The starting design is a 94-residue minibinder that lays its first strand alongside a strand of the target and rests a helix against a neighboring helical surface. The target is an NADP-dependent oxidoreductase domain-containing protein from Agaricomycetes, possibly one domain of it.

Target: MSTRIPLLFGTMTIGFDGKNRVRTSKENDCQELLDTFFSHGHTELDTAQVYAEGTTEQVLAKLDVKNATIDTKVWPVNPGDHSPEKLRSIFLTSLQHLKHNVRVLYLHAPDRSVPFEDTVREINNLYKEGRL

Starting design: GLRISIDLFPGDDPDELNYVLVSFAYEFDDGPRPIKTSHPVRVEFPRSEIDLNDPEYYQKVQIRLLKLLGESPITSLEDVIDVVREMIDEFRRQ

Co-folded model of the target and the binder:
Amino acid sequence: MSTRIPLLFGTMTIGFDGKNRVRTSKENDCQELLDTFFSHGHTELDTAQVYAEGTTEQVLAKLDVKNATIDTKVWPVNPGDHSPEKLRSIFLTSLQHLKHNVRVLYLHAPDRSVPFEDTVREINNLYKEGRL
Amino acid sequence: GLRISIDLFPGDDPDELNYVLVSFAYEFDDGPRPIKTSHPVRVEFPRSEIDLNDPEYYQKVQIRLLKLLGESPITSLEDVIDVVREMIDEFRRQ
């Protein structure tokens, strides 16, 4: 007997018109995608700070996401971006853009210039503060 | 538990294939700190099989995929791949 696997809506191609990889930018079209996804009982969105040059998270803030959970990610665009200070700044920007709680924060790729322990410690600090 | 994330990507130019990116992650059940491993699987289809003159092409494909995924009990990655193949066959018949 098999159990259903949770499906997440990938948001990489929604954002502001003309941004990287954006195929859907009209609010009504974006909302139609989400409504279709939600209408079948799915409840999880998968986004990232870097998507559409930062505009995916801003578009999501304009949409009716109902009670969906949102996962986001921090890509180390520059070496050091996963340092405690930079990671916190990038994540707080995501919260400001999303205007929704974040269920999970992912490290989108490794930042080898930052000891992993330092990054994890800061994520734990954000969790203790109620930001995660 | 296993989760599957779906993105539809048209190719970057007319000669490139469209694809569906299927990613999966594993989360530990005993805490708020999931570990995610992303293994994207590409299911490719030719752009020439899709009406490239339709400005609503991408929206139509994505809506149809979401409906097919919602109508199918997804219990494995293979189920997702089968749904994508069904969608492609439907568009080919148009």

Binder Ile4 and Ile6 make backbone hydrogen bonds with target Pro6, Leu8 and Gly10. Along the binder helix, Gln59, Gln62, Ile63 and Leu66 cover a patch that includes target Leu33, Thr36 and Phe37. All structures and binding changes here come from computation, with no measurement to confirm them. Every mutation is in the binder, and each mutant is compared with the working design, the best one so far.

Gln59Ser+Gly70Gln is predicted to destabilize the complex severely. Gln59 had hydrogen-bonded to target Glu32 and the backbone of target Asp29, while Gly70 only grazed target His40 and His42. The mutant has no reliable pose, so lost reach at 59 and added bulk at 70 both remain possible causes.

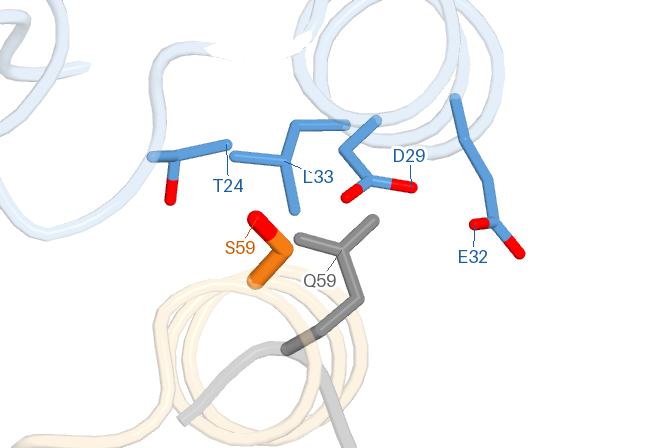
Gln59Ser, overlaid on the earlier pose, near target Thr24, Asp29, Glu32 and Leu33, with the old side chain gray, the new one orange and target residues blue. In every panel, a dashed line is a polar contact in that particular model; the text goes by what most predictions agree on, which may be fewer bonds.

Leu69Val+Glu71Val gives weaker predicted binding. Position 69 still touches target Leu7, and 71 stays at the fringe of target His40, but binder Lys36 loses its salt bridge to target Asp46. Valine suits helices poorly, which may matter with both mutations in one helix.

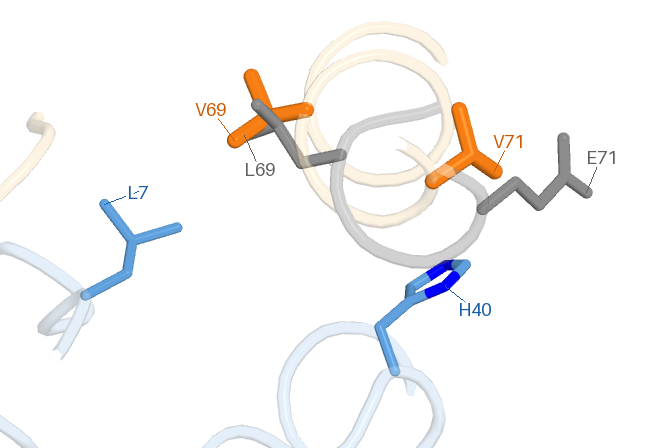
Leu69Val+Glu71Val with target Leu7 and His40.

Lys36Ile leaves predicted binding about the same. The lysine paired with target Asp46 and leaned on target Tyr106, but also lay near the like charge of target Lys73. Ile36 makes no lasting contact, and binder Ile35 takes over at Tyr106. Losing attraction and repulsion together may roughly cancel out.

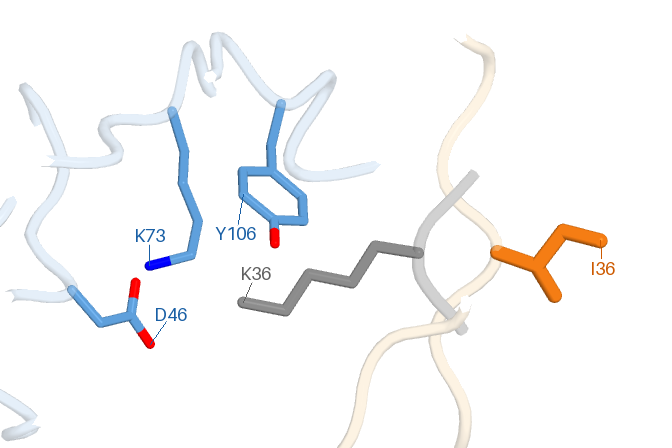
Lys36Ile with target Asp46, Lys73 and Tyr106.

Gln59His is level with the working design by the score. Histidine gives up the bond to the backbone of target Asp29, but still lies against target Asp29 and Leu33 and hydrogen-bonds to target Glu32. It seems an adequate polar substitute, even though the binder's Lys36 salt bridge disappears.

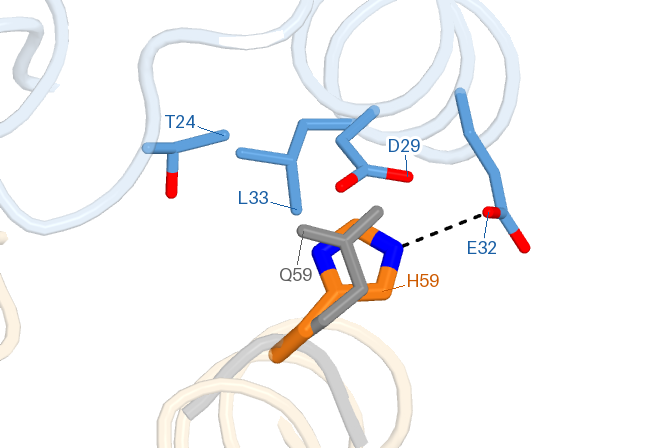
Gln59His with target Thr24, Asp29, Glu32 and Leu33.

With Lys67Phe+Leu69Tyr, predicted binding is much weaker. Lys67 had skimmed target Thr36 and His40, and Leu69 had rested on target Leu7. The aromatic rings may be too bulky here, but no dependable pose emerges to test that idea or separate the mutations.

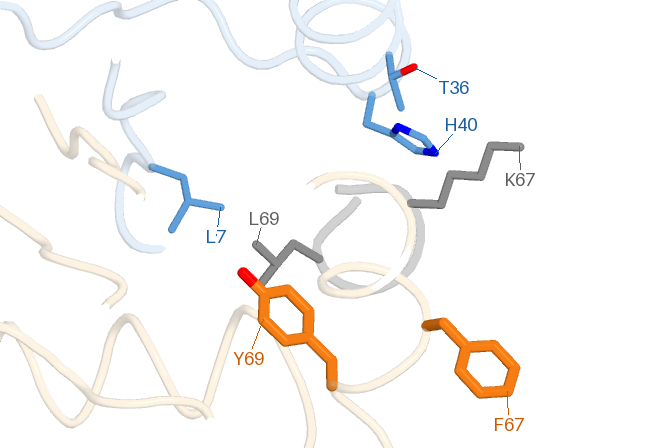
Lys67Phe+Leu69Tyr, overlaid on the earlier pose, with target Leu7, Thr36 and His40.

Leu66Met is predicted to stabilize the complex and becomes the working design. Leucine touched target Phe9, Leu33, Thr36 and Phe37, whereas methionine concentrates on the two phenylalanines. Its flexible, sulfur-containing chain plausibly fits aromatic rings better than branched leucine does. The gain comes despite another loss of the binder's Lys36 salt bridge.

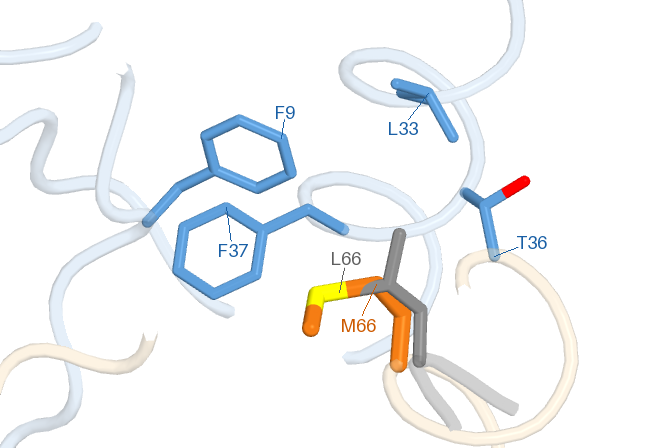
Leu66Met with target Phe9, Leu33, Thr36 and Phe37.

Pro34Arg makes little difference to the score. In this binder loop, proline hardly reaches target Leu105 and arginine hardly reaches target Val104, so the new charge finds no partner.

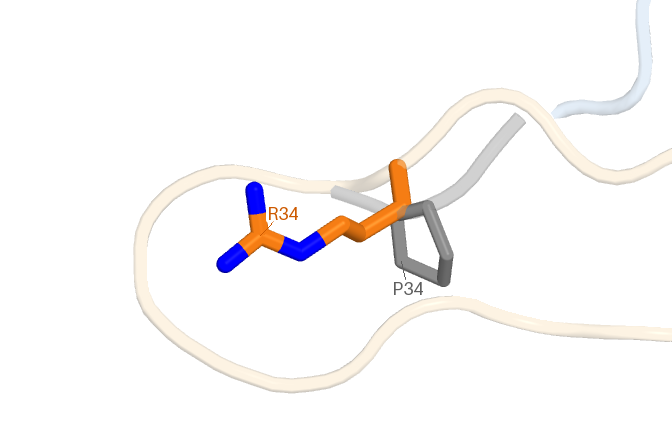
Pro34Arg, with no target residue near enough to be drawn.

Ile6Met+Ile63Lys is far inferior by the score. Met6 preserves the strand pairing and adds contact with target Leu7, while Lys63 forms a salt bridge to target Glu32. However, binder Ile4 leaves target Leu7, and binder Gln59 shifts toward target Arg23 and Thr24. A charge beside target Leu33 may cost more than the salt bridge returns, though Met6 could equally be responsible.

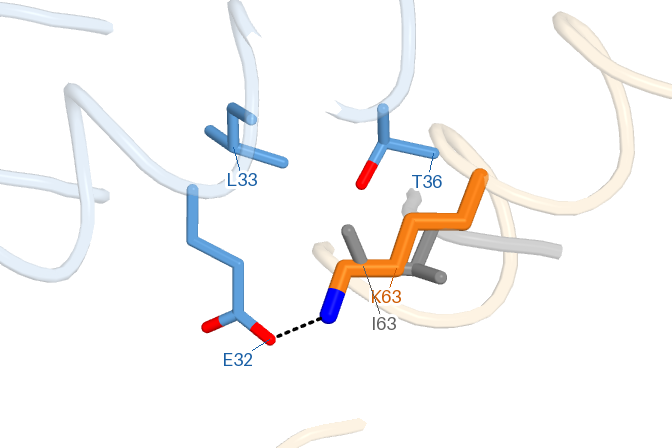
Ile63Lys with target Glu32, Leu33 and Thr36.

Lys67Glu weakens predicted binding. The lysine lies against target His40 in the working design, whereas the shorter glutamate only brushes it. Binder Arg3 also loses contact with target Leu8, and binder Asp7 its bond to the backbone of target Thr11, so the cost may not be local.

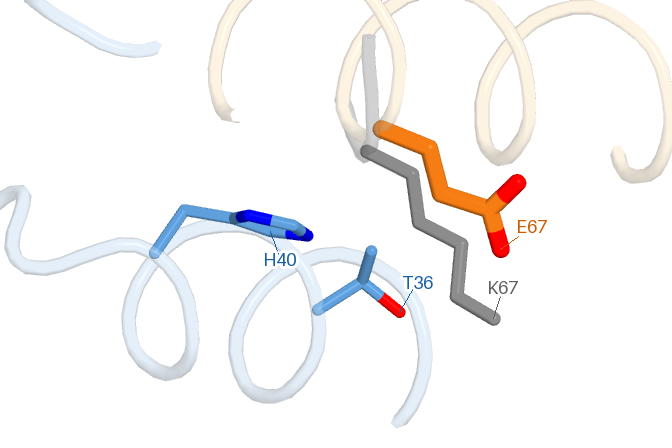
Lys67Glu with target Thr36 and His40.

Asp7Tyr has a roughly neutral predicted effect. Aspartate hydrogen-bonded to the backbone of target Thr11 and Met12. Tyrosine stays against target Gly10 and Met12 but bonds instead to target Asp46 and Tyr51, apparently an even exchange.

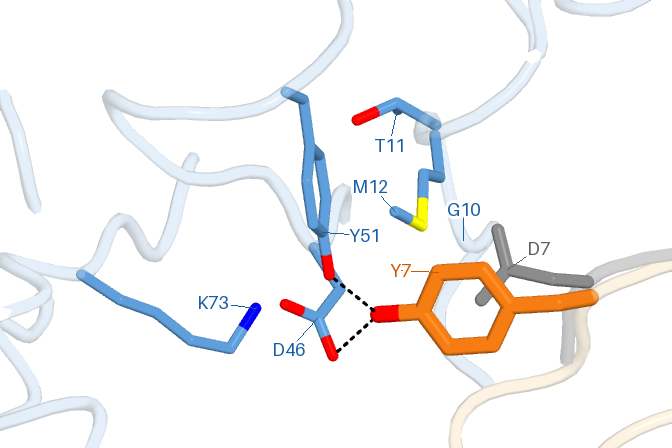
Asp7Tyr with target Gly10, Thr11, Met12, Asp46, Tyr51 and Lys73.

Tyr19Pro is predicted to destabilize the complex. The hydrogen bond from Tyr19 to target Arg21 goes, and binder Phe9 comes away from target Thr13. Proline also lacks a backbone amide hydrogen, so it may disturb the binder's second strand, where it sits.

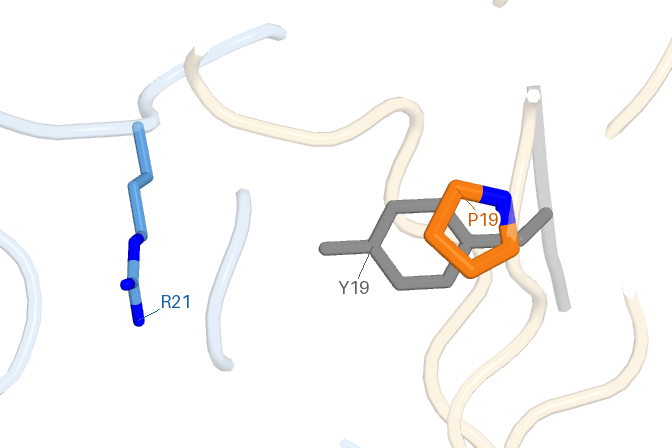
Tyr19Pro with target Arg21.

For Ala25Val+Gln62His, predicted binding is stronger, and both mutations join Met66 in the working design. Val25, in the second strand, loses alanine's contact with target Tyr106, while His62 rests on target Leu33 as glutamine did. Binder Ser5 gains contact with target Leu8, and binder Lys36 now pairs with target Asp71. Valine's preference for strands or histidine's flat ring could help, but neither is tested alone.

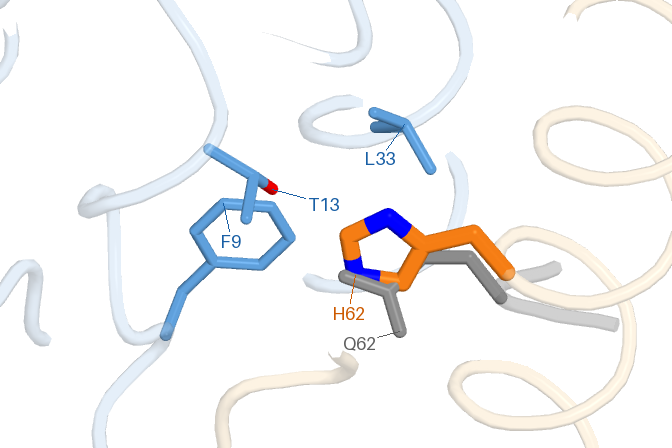
Gln62His with target Phe9, Thr13 and Leu33.

Ile63Leu scores about even with the working design. Leucine retains target Glu32 and Leu33 while releasing target Thr36, suggesting that either aliphatic shape serves here.

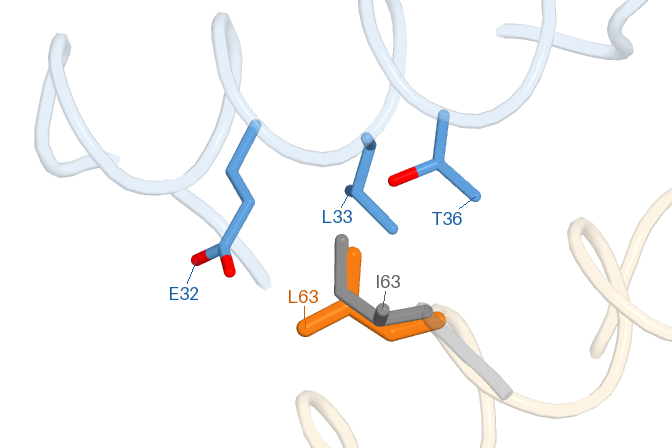
Ile63Leu with target Glu32, Leu33 and Thr36.

Lys36Ile+Gly70Asp makes predicted binding much weaker. Ile36 stays on target Val104 and Tyr106 but cannot pair with target Asp71. Asp70 gains hydrogen bonds to target His40 and His42, yet binder Met66, Glu71 and Ile74 lose their contacts with target Thr36, His40 and Leu7, respectively. Crowding at 70 is a reasonable suspect, since Lys36Ile alone was neutral, although that was in an earlier design with a different salt bridge.

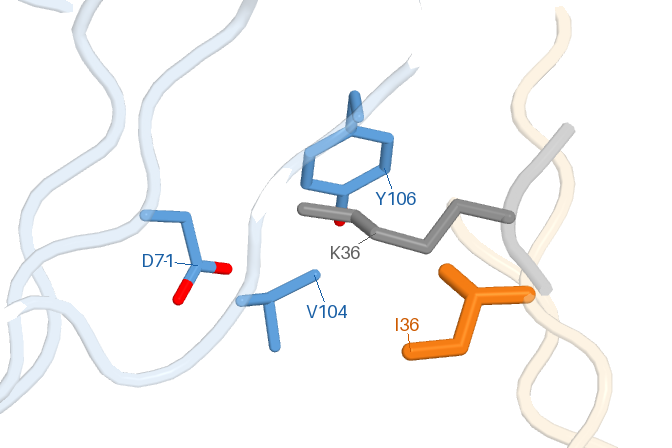
Lys36Ile with target Asp71, Val104 and Tyr106.

Asp7Thr+Gly70Tyr is also greatly inferior by the score. Thr7 loses the hydrogen bond to the backbone of target Met12. Tyr70 lies against target Phe37, His40 and His42, but gives up glycine's backbone bond to target Arg4. Three different replacements for Gly70 have now accompanied large predicted losses, which suggests little room there, though each came with a second mutation.

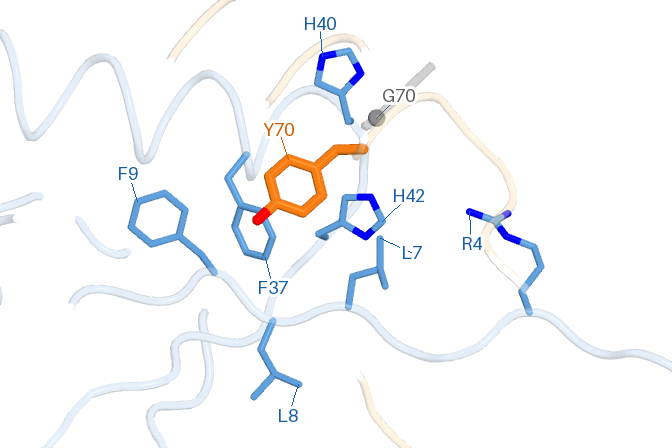
Gly70Tyr with target Arg4, Leu7, Leu8, Phe9, Phe37, His40 and His42.

Arg33Leu is predicted to destabilize the complex. The arginine, in a binder loop, scarcely met target Asn124, whereas leucine settles against target Ile123. Binder Asp7 loses its bond to the backbone of target Met12, but other contacts form, and the changes offer no clear explanation.

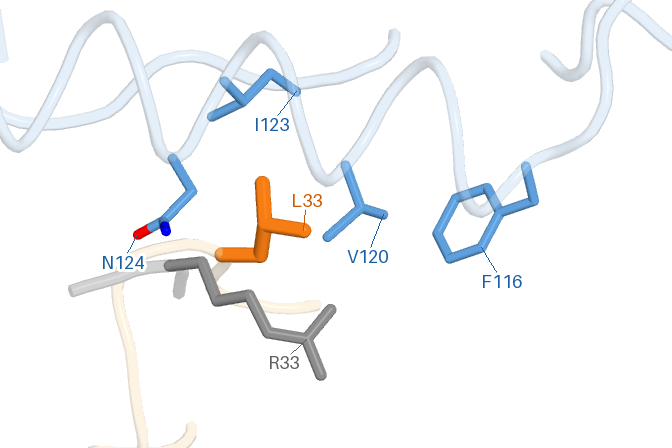
Arg33Leu with target Phe116, Val120, Ile123 and Asn124.

Lys67Glu, tried again in the current working design, leaves predicted binding essentially unchanged. Here both lysine and glutamate only skim target Thr36 and His40. The earlier penalty may have depended on lysine having a closer contact with His40 to lose.

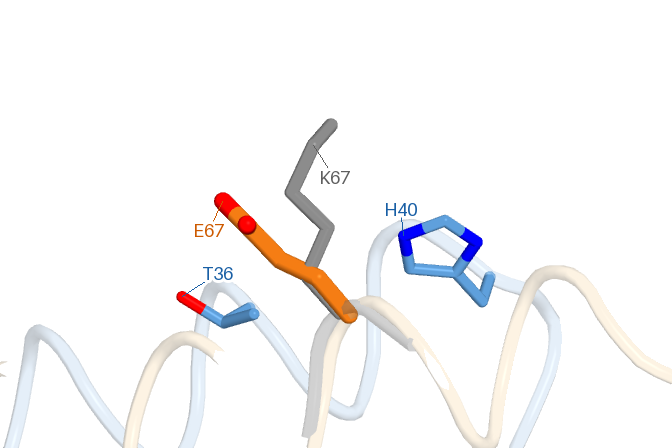
Lys67Glu with target Thr36 and His40.

The best design overall carries Ala25Val+Gln62His+Leu66Met. It is far superior to the starting design by the score, and its interface is predicted with confidence.

Final design: GLRISIDLFPGDDPDELNYVLVSFVYEFDDGPRPIKTSHPVRVEFPRSEIDLNDPEYYQKVHIRLMKLLGESPITSLEDVIDVVREMIDEFRRQ

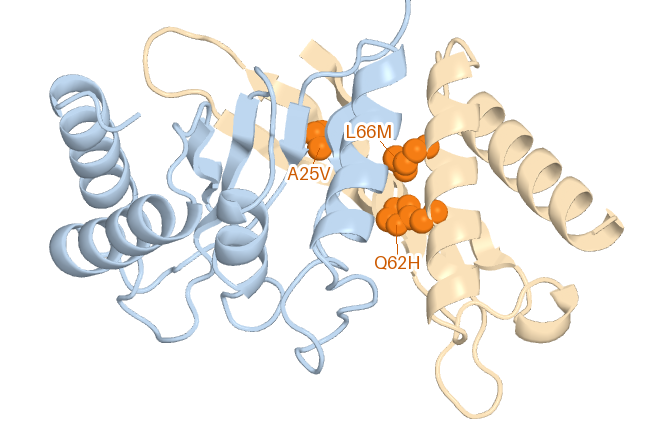
The whole final complex, with the target pale blue, the binder pale orange and side chains that differ from the start as orange spheres.

The predictions favor a binder that pairs a strand with this target and covers the adjacent hydrophobic patch with a helix. Binder Ile4, Ile6 and Ile74 supply backbone hydrogen bonds to the target stretch from Ile5 to Gly10. Around that pairing, binder Arg3 forms a salt bridge with target Glu44, and binder Phe9 and Tyr19 engage target Arg21. Position 7 accepts aspartate or tyrosine, both of which find hydrogen bonds.

On the binder helix, the clearest preference is for methionine over leucine at 66, against target Phe9 and Phe37. Isoleucine or leucine suits 63, and a polar side chain such as glutamine or histidine suits 59, beside target Asp29. His62, over target Leu33, is favored together with Val25.

The predictions argue against proline at binder position 19 and leucine at 33. On the less certain evidence of double mutants, they also favor keeping Gly70 and Leu69 and avoiding lysine at 63. New salt bridges and hydrogen bonds do not by themselves ensure stronger predicted binding, particularly when neighboring packing is lost.